Engineer: A phenylalanine sits among the small threonine, valine and serine side chains on one strand face of V-set and transmembrane domain-containing protein 5. That face is the site for a nanobody.

The target sequence is: MGSPEDAQDKHMRWARGSAGQGVSLYIPQSAINATVEEDILLSVEYSCHGVPTIVWRYTSNWGVQKIVEWKPGTQANISQSHKDRVCTFDNGSIQLFSVGVRDSGYYVITVTESLGSSQFGTIVLHVSESTTEEIELQDVEC

The starting nanobody is: DVQLQASGGGSVQAGGSLRLSCVASQNIFKFFLLGWYRQVPGSQRERVALIVDIYILYAGSVEGRFTISRDNAKNSIYLQMNNLKPEDSAVYYCRALTLDDYWGQGTQVTVSS

This is the structural model for those sequences.
């Protein structure tokens, strides 16, 4: 029969792999197409030990900018450029309100544990003028 | 703390090529942004080429002529610059960004007509 000590080692080995890297990050939709004035959910899910610090940054041809920083369960520190245009969720997601063409770009989330382990992921957002999309929808009428 | 060492600049005739290298003192897989910027004296640094996560961005003025790449095993990022023009003359800086923002010391590129 198998040794009892081998069974105990299996538990230690499995837990060590999971706990050692800390942060996992899942992004259901990493590319979003929107039209101007839409409200857009940048949806993520994460897991880690403890309460992390979450940062969203925006990167485009026009610059790099922090949008918001918070620890889930506390008040978010929203940058002045996005004040009243962003809300945060405990799962790490953010909603952008009333997007424009200049909101097109790369939105990077970073999730950092208190001990320094971190993970990042990217959602690409393309915002277009609404007239082209509306014309195409009319052409596909039932 | 992360240090970035840029190299590969030099003087070249218009139409020529150069390859810039930037070696990091730590593993580069942890940075969500790696890239090259350039600066002409008296101007702000401008974006040339970026790797953002899995996406690559180029300034319009260099697209099709420049290629950014990375080698995680060598902790390096590269900029292959082909068909160089006098307006490409600048100091080129590599950048690595995570929570902190790191810049290389720069390497001079001079393109003569």
């Amino acid at each position: 029969m198998g040794s009892p000590e081998d069974a105990q080692d299996k538990h230690m080995r499995w837990a060590r792999g999971s706990a050692g890297q800390g942060v996992s990050l899942y992004i259901p939709q990493s590319a979003i197409n929107a039209t101007v004035e839409e409200d857009i959910l940048l949806s993520v899910e994460y897991s880690c030990h403890g309460v992390p610090t979450i940062v969203w940054r925006y990167t485009s041809n026009w610059g790099v900018q922090k949008i918001v920083e918070w620890k889930p369960g506390t008040q978010a520190n929203i940058s002045q450029s996005h004040k009243d245009r962003v809300c945060t969720f405990d799962n790490g997601s953010i909603q952008l309100f009333s997007v424009g063409v200049r909101d097109s770009g790369y939105y990077v989330i970073t999730v950092t544990e208190s001990l320094g382990s971190s993970q990042f992921g990217t959602i690409v957002l393309h915002v277009s003028e609404s007239t082209t999309e509306e014309i195409e929808l009319q052409d596909v009428e039932c | 703390d992360v240090q970035l060492q840029a190299s590969g600049g030099g003087s070249v005739q218009a139409g020529g090529s150069l390859r810039l290298s930037c070696v990091a003192s730590q593993n580069i897989f942890k940075f969500f942004l790696l890239g090259w910027y350039r600066q002409v004296p008296g101007s702000q640094r401008e974006r040339v080429a970026l790797i953002v996560d899995i996406y690559i961005l180029y300034a319009g003025s260099v697209e099709g002529r420049f290629t950014i790449s990375r080698d995680n095993a060598k902790n390096s990022i590269y900029l292959q610059m082909n068909n160089l023009k006098p307006e490409d003359s600048a100091v080129y800086y590599c950048r690595a960004l995570t929570l902190d923002d790191y810049w290389g010391q720069g390497t001079q590129v001079t393109v003569s007509s």

Numbering runs sequentially along each chain, without an antibody scheme. Where does the binder sit?

Analyst: All structures and outcomes here are computed predictions, not measurements. That phenylalanine is the target's F120. The binder's CDR1 lies against it and the target's R57 and V108, while CDR2 covers target residues Y106, T122 and V124. There, the binder's D53 hydrogen-bonds to T122, including its backbone. Framework R47 hydrogen-bonds to the target's N61, and CDR3 meets the target's V64.

Engineer: Every mutation is in the binder, and each mutant is compared with the current lead, initially the starting design. Take F29P, in CDR1, where F29 grazes the target's F120. Is it a stronger binder or a weaker one?

Analyst: A far weaker one, by prediction, with no reliable pose. So light a contact hardly explains that. Proline restricts the backbone and removes an amide hydrogen, so it may distort the loop.

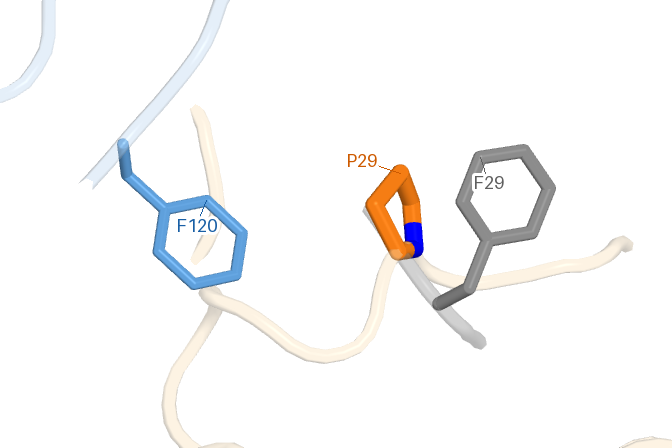
F29P laid onto the earlier pose near target F120, with the old side chain gray, the new one orange and target residues blue. In every panel, a dashed line is a polar contact in that particular model; a bond that most other predictions lack is treated as absent in the text.

Engineer: R95, in CDR3, only brushes the target's V64. Is R95Y likely to strengthen binding?

Analyst: No, it is predicted to be neutral. The pose shifts, with tyrosine resting on V64 and new binder contacts to the target's N61, G63 and V64, but the binder's F32 loses its packing against target R57. Gains and losses may cancel, and the current lead stays.

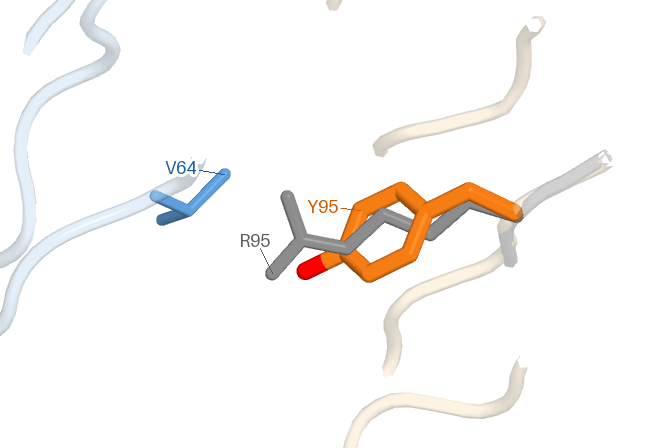
R95Y near target V64, with the old binder laid onto the new pose.

Engineer: F32 in CDR1 nestles against the target's R57, V108 and F120, and L97 in CDR3 against its V64. Does F32Y+L97Y make a better or a worse binder?

Analyst: A much worse one in the prediction, and no dependable pose emerges. A hydroxyl at 32 could be hard to bury, or a ring at 97 too bulky. The pair doesn't reveal which matters.

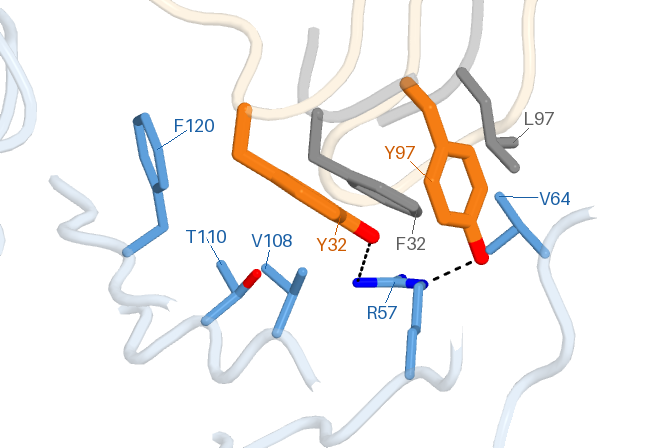
F32Y+L97Y with target R57, V64, V108, T110 and F120.

Engineer: T98, in CDR3, just reaches the target's R57. Say what T98L does to the interaction.

Analyst: It is predicted to tighten it, and this mutant becomes the current lead. Leucine lightly touches the target's R57, T110, S118 and F120. No single contact is substantial, but a longer, nonpolar side chain plausibly covers this patch better than threonine.

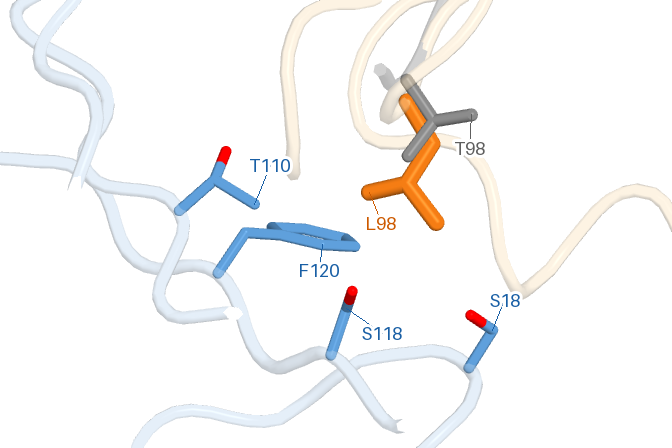
T98L with target S18, T110, S118 and F120.

Engineer: Any binding benefit from F32A, which trims the ring lying against the target's R57, V108 and F120?

Analyst: None. It is a severe predicted liability, leaving no convincing pose. Alanine cannot span those three side chains, which suggests the ring is an anchor. The earlier tyrosine mutant is consistent with a spot particular about both size and polarity, though it carried a second change.

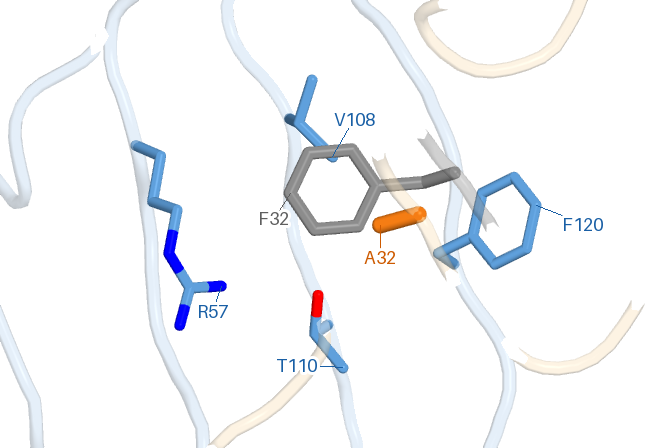
F32A with target R57, V108, T110 and F120.

Engineer: Next door in CDR1, L33 leans on the target's V64. Is L33R stronger or weaker than the current lead?

Analyst: Weaker, as modelled. The binder adopts a different pose, where arginine contacts the target's D6, hydrogen-bonds to its backbone and forms a salt bridge with D9. The charge probably suits the nonpolar V64 poorly, and the new polar contacts apparently don't compensate.

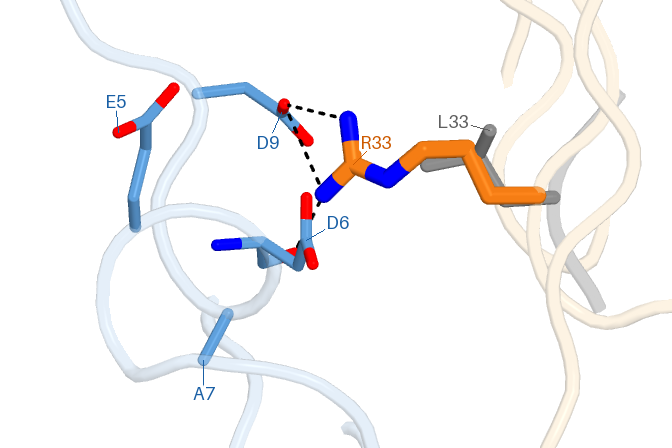
L33R with target E5, D6, A7 and D9, the old binder laid onto the new pose.

Engineer: K30, in CDR1, has a backbone hydrogen bond to the target's S18. Is K30D likely to help binding?

Analyst: No, the prediction is essentially unchanged, so lysine stays. Aspartate lacks that bond and only skims the target's F120. Neither the bond nor the positive charge seems to count for much.

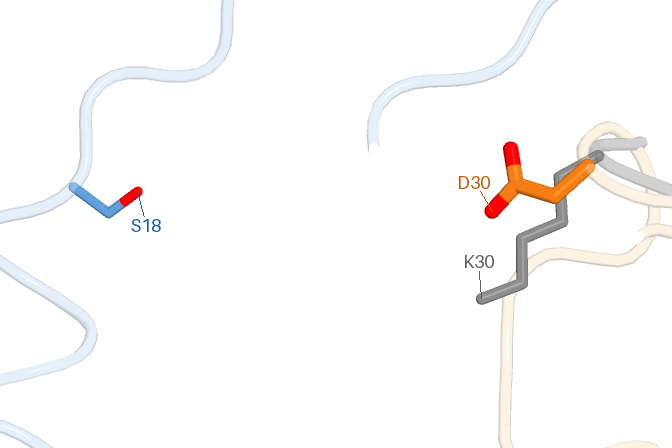
K30D near target S18.

Engineer: In CDR2, L50 grazes the target's T59, and V52 grazes T59 and V108. Does L50T+V52L give a better or a worse binder?

Analyst: A better predicted binder, and both mutations join the current lead. T50 makes no consistent target contact, while L52 settles against the target's T59, Y106 and V108. The binder's F32 also gains target T110, and its L99 backbone hydrogen-bonds to target R57. Leucine's extra reach is an appealing explanation, but neither mutation appears alone, so the credit belongs to the pair.

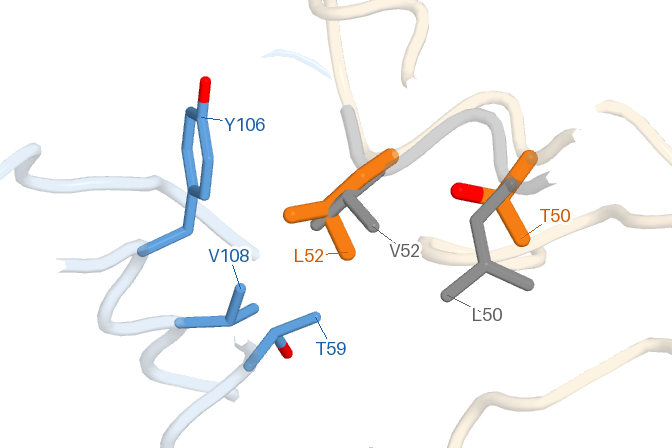
L50T+V52L with target T59, Y106 and V108.

Engineer: Back in CDR1, F29 now lightly touches the target's G17 and F120. What does F29D do to the interaction?

Analyst: It tightens it in the prediction, and D29 is carried forward. Aspartate only grazes F120, and the binder's L99 loses its hydrogen bond to target R57, so the contacts don't explain the gain. Perhaps this largely exposed position prefers a polar side chain, provided the backbone keeps the freedom that proline denies it.

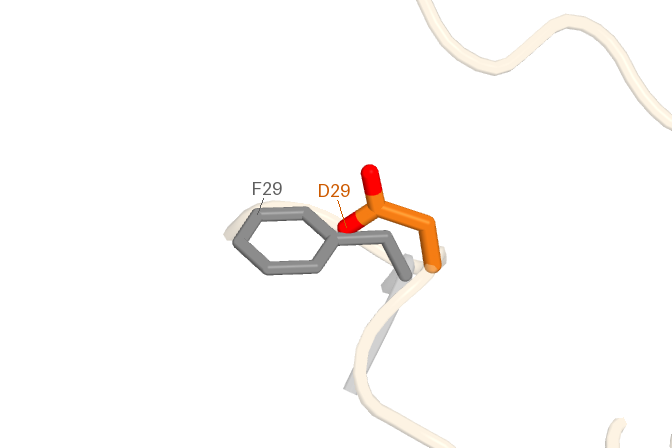
F29D, with no target residue close enough to be drawn.

Engineer: Y55, in CDR2, lies across the target's Y106, T122 and V124. Any benefit from Y55P?

Analyst: None. Predicted binding falls sharply, with no trustworthy pose. Proline removes a broad aromatic surface and may also bend the loop that holds the binder's D53 against T122. Either could account for the loss.

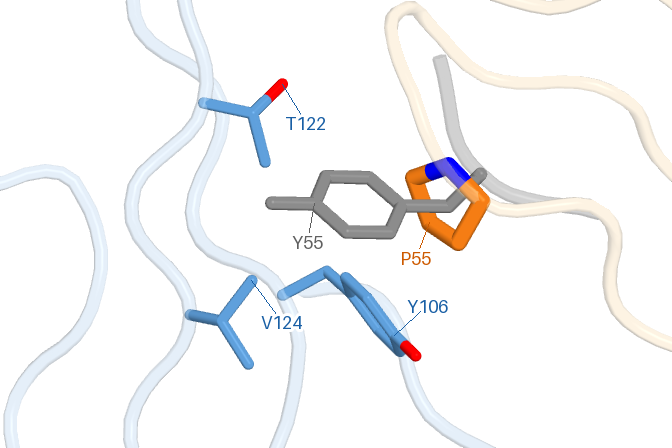
Y55P laid onto the earlier pose, with target Y106, T122 and V124.

Engineer: In the current lead, L33 only brushes the target's V64. Is L33T the stronger binder or the weaker?

Analyst: Far weaker, by prediction, and it finds no settled pose. That is more than the faint contact would suggest. Leucine may help support CDR1 and position the neighboring F32, a job that a short, polar, beta-branched residue could do poorly.

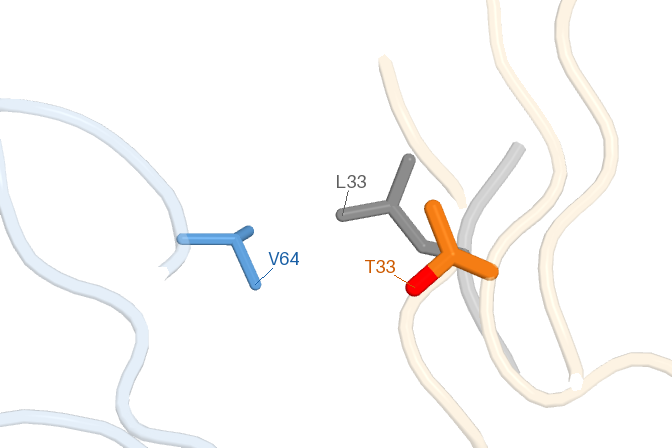
L33T near target V64.

Engineer: The binder's L57, in CDR2, rests on the target's Y106. Is L57D likely to strengthen binding?

Analyst: No, it is expected to weaken it greatly. The pose shifts, leaving aspartate just within reach of the target's N61. The binder's D53 loses its hydrogen bond to the T122 backbone, and L98 loses the packing it has by now against target S118. A carboxylate is a poor partner for an aromatic face, and losing that nonpolar contact probably unsettles the rest.

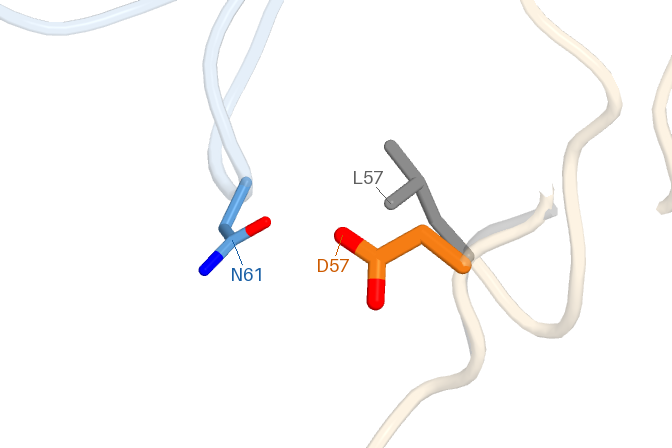
L57D near target N61, with the old binder laid onto the new pose.

Engineer: F31, in CDR1, skims the target's F120, while L52 sits against its T59, Y106 and V108. Better or worse with F31M+L52I?

Analyst: Worse, as computed. Methionine still skims F120, but isoleucine keeps only T59, and the binder's L98 slips off target S118. Branching closer to the backbone may leave isoleucine unable to fill the space leucine does, although a contribution from F31M can't be excluded.

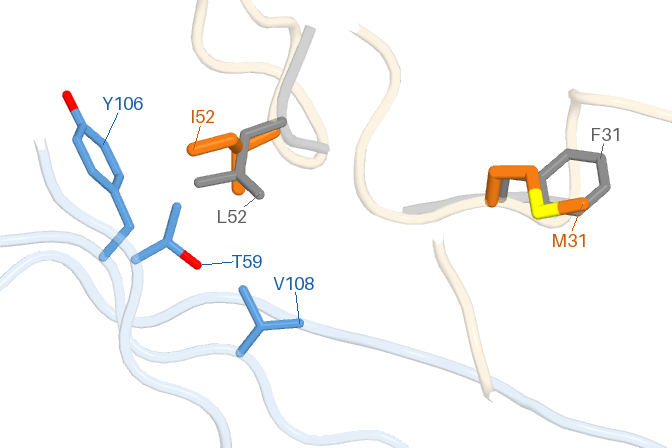
F31M+L52I with target T59, Y106 and V108.

Engineer: Say what L33F does, given leucine's light touch on the target's V64.

Analyst: It is predicted to loosen the interaction greatly. Phenylalanine packs more fully on V64, yet the binder's F32 loses target T110 and its L98 loses target S118. The larger ring may push other contacts out of place. With arginine and threonine also faring poorly, this position seems to need leucine's size, shape and nonpolar character together.

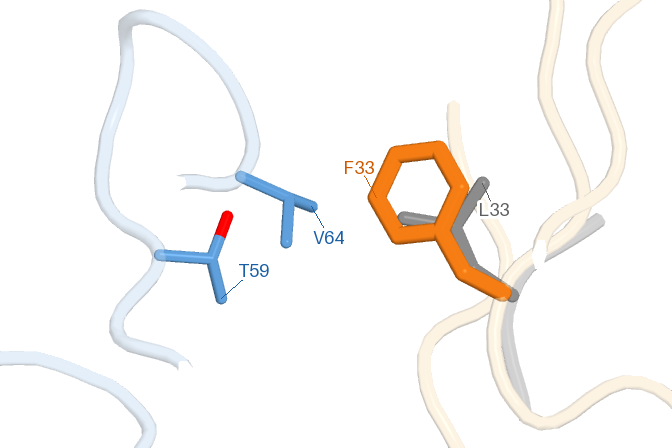
L33F with target T59 and V64.

Engineer: Any binding benefit from F31Y, where the phenylalanine makes only glancing contact with the target's F120?

Analyst: No predicted benefit and no harm, so F31 stays. Tyrosine makes the same glancing contact, and its hydroxyl presumably has room in the solvent.

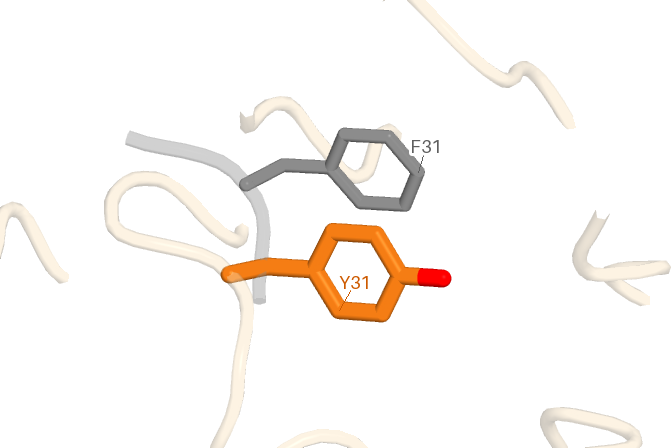
F31Y, with no target residue close enough to be drawn.

Engineer: D29 and K30 in CDR1 each graze the target's F120 now. Is D29S+K30R stronger or weaker than the current lead?

Analyst: Neither. It is predicted to bind equivalently and isn't adopted. Both new residues also just graze F120. Unless the two effects cancel, this suggests the earlier gain at 29 doesn't depend on a negative charge.

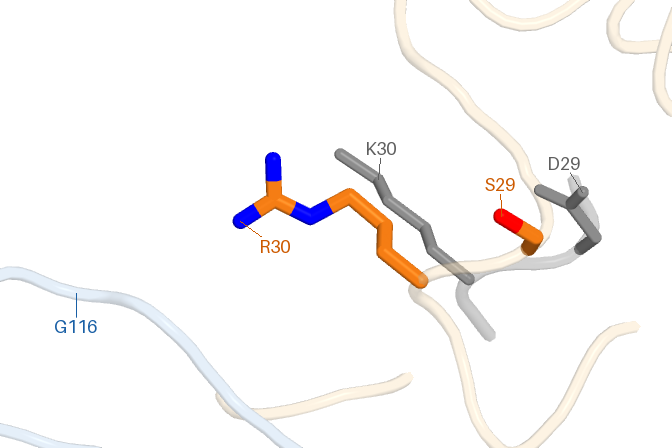
D29S+K30R near target G116.

Engineer: Which design comes out best overall?

Analyst: The one carrying F29D+L50T+V52L+T98L. It has a confidently modelled interface and is predicted to bind far better than the start.

Its sequence is: DVQLQASGGGSVQAGGSLRLSCVASQNIDKFFLLGWYRQVPGSQRERVATILDIYILYAGSVEGRFTISRDNAKNSIYLQMNNLKPEDSAVYYCRALLLDDYWGQGTQVTVSS

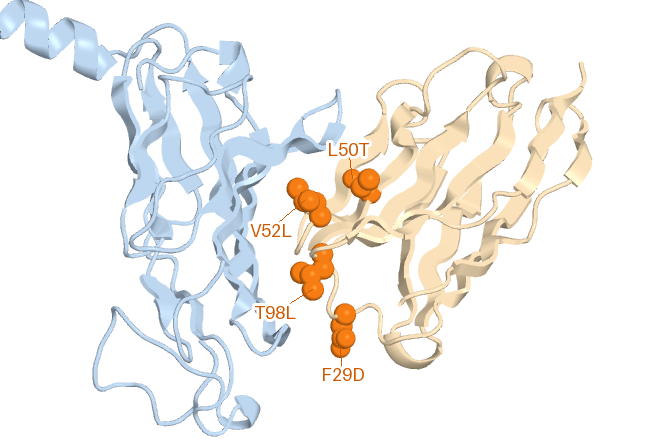
The whole final complex, with the target pale blue, the binder pale orange and side chains that differ from the start as orange spheres.

Engineer: So what does this target want from a binder?

Analyst: The predictions favor nonpolar side chains fitted closely to its strand face. Keep phenylalanine at binder position 32, against the target's R57, V108, T110 and F120. In CDR2, they favor leucine at 52 against T59, Y106 and V108, tyrosine at 55 across Y106, T122 and V124, and leucine at 57 on Y106. In CDR3, leucine at 98 packs on the target's S118 and hydrogen-bonds through its backbone to R57, while L99 covers target T112.

The binder's D53 and R47 supply hydrogen bonds to the target's T122 and N61, though neither is tested by mutation. At the edge, position 29 does well with a small polar residue, and 30 and 31 tolerate some change.

The predictions argue against proline at 29 or 55, shrinking 32, an acid at 57, and arginine, threonine or phenylalanine in place of L33. They also caution against chasing a single new contact, even a salt bridge, when it disturbs the fit across this face.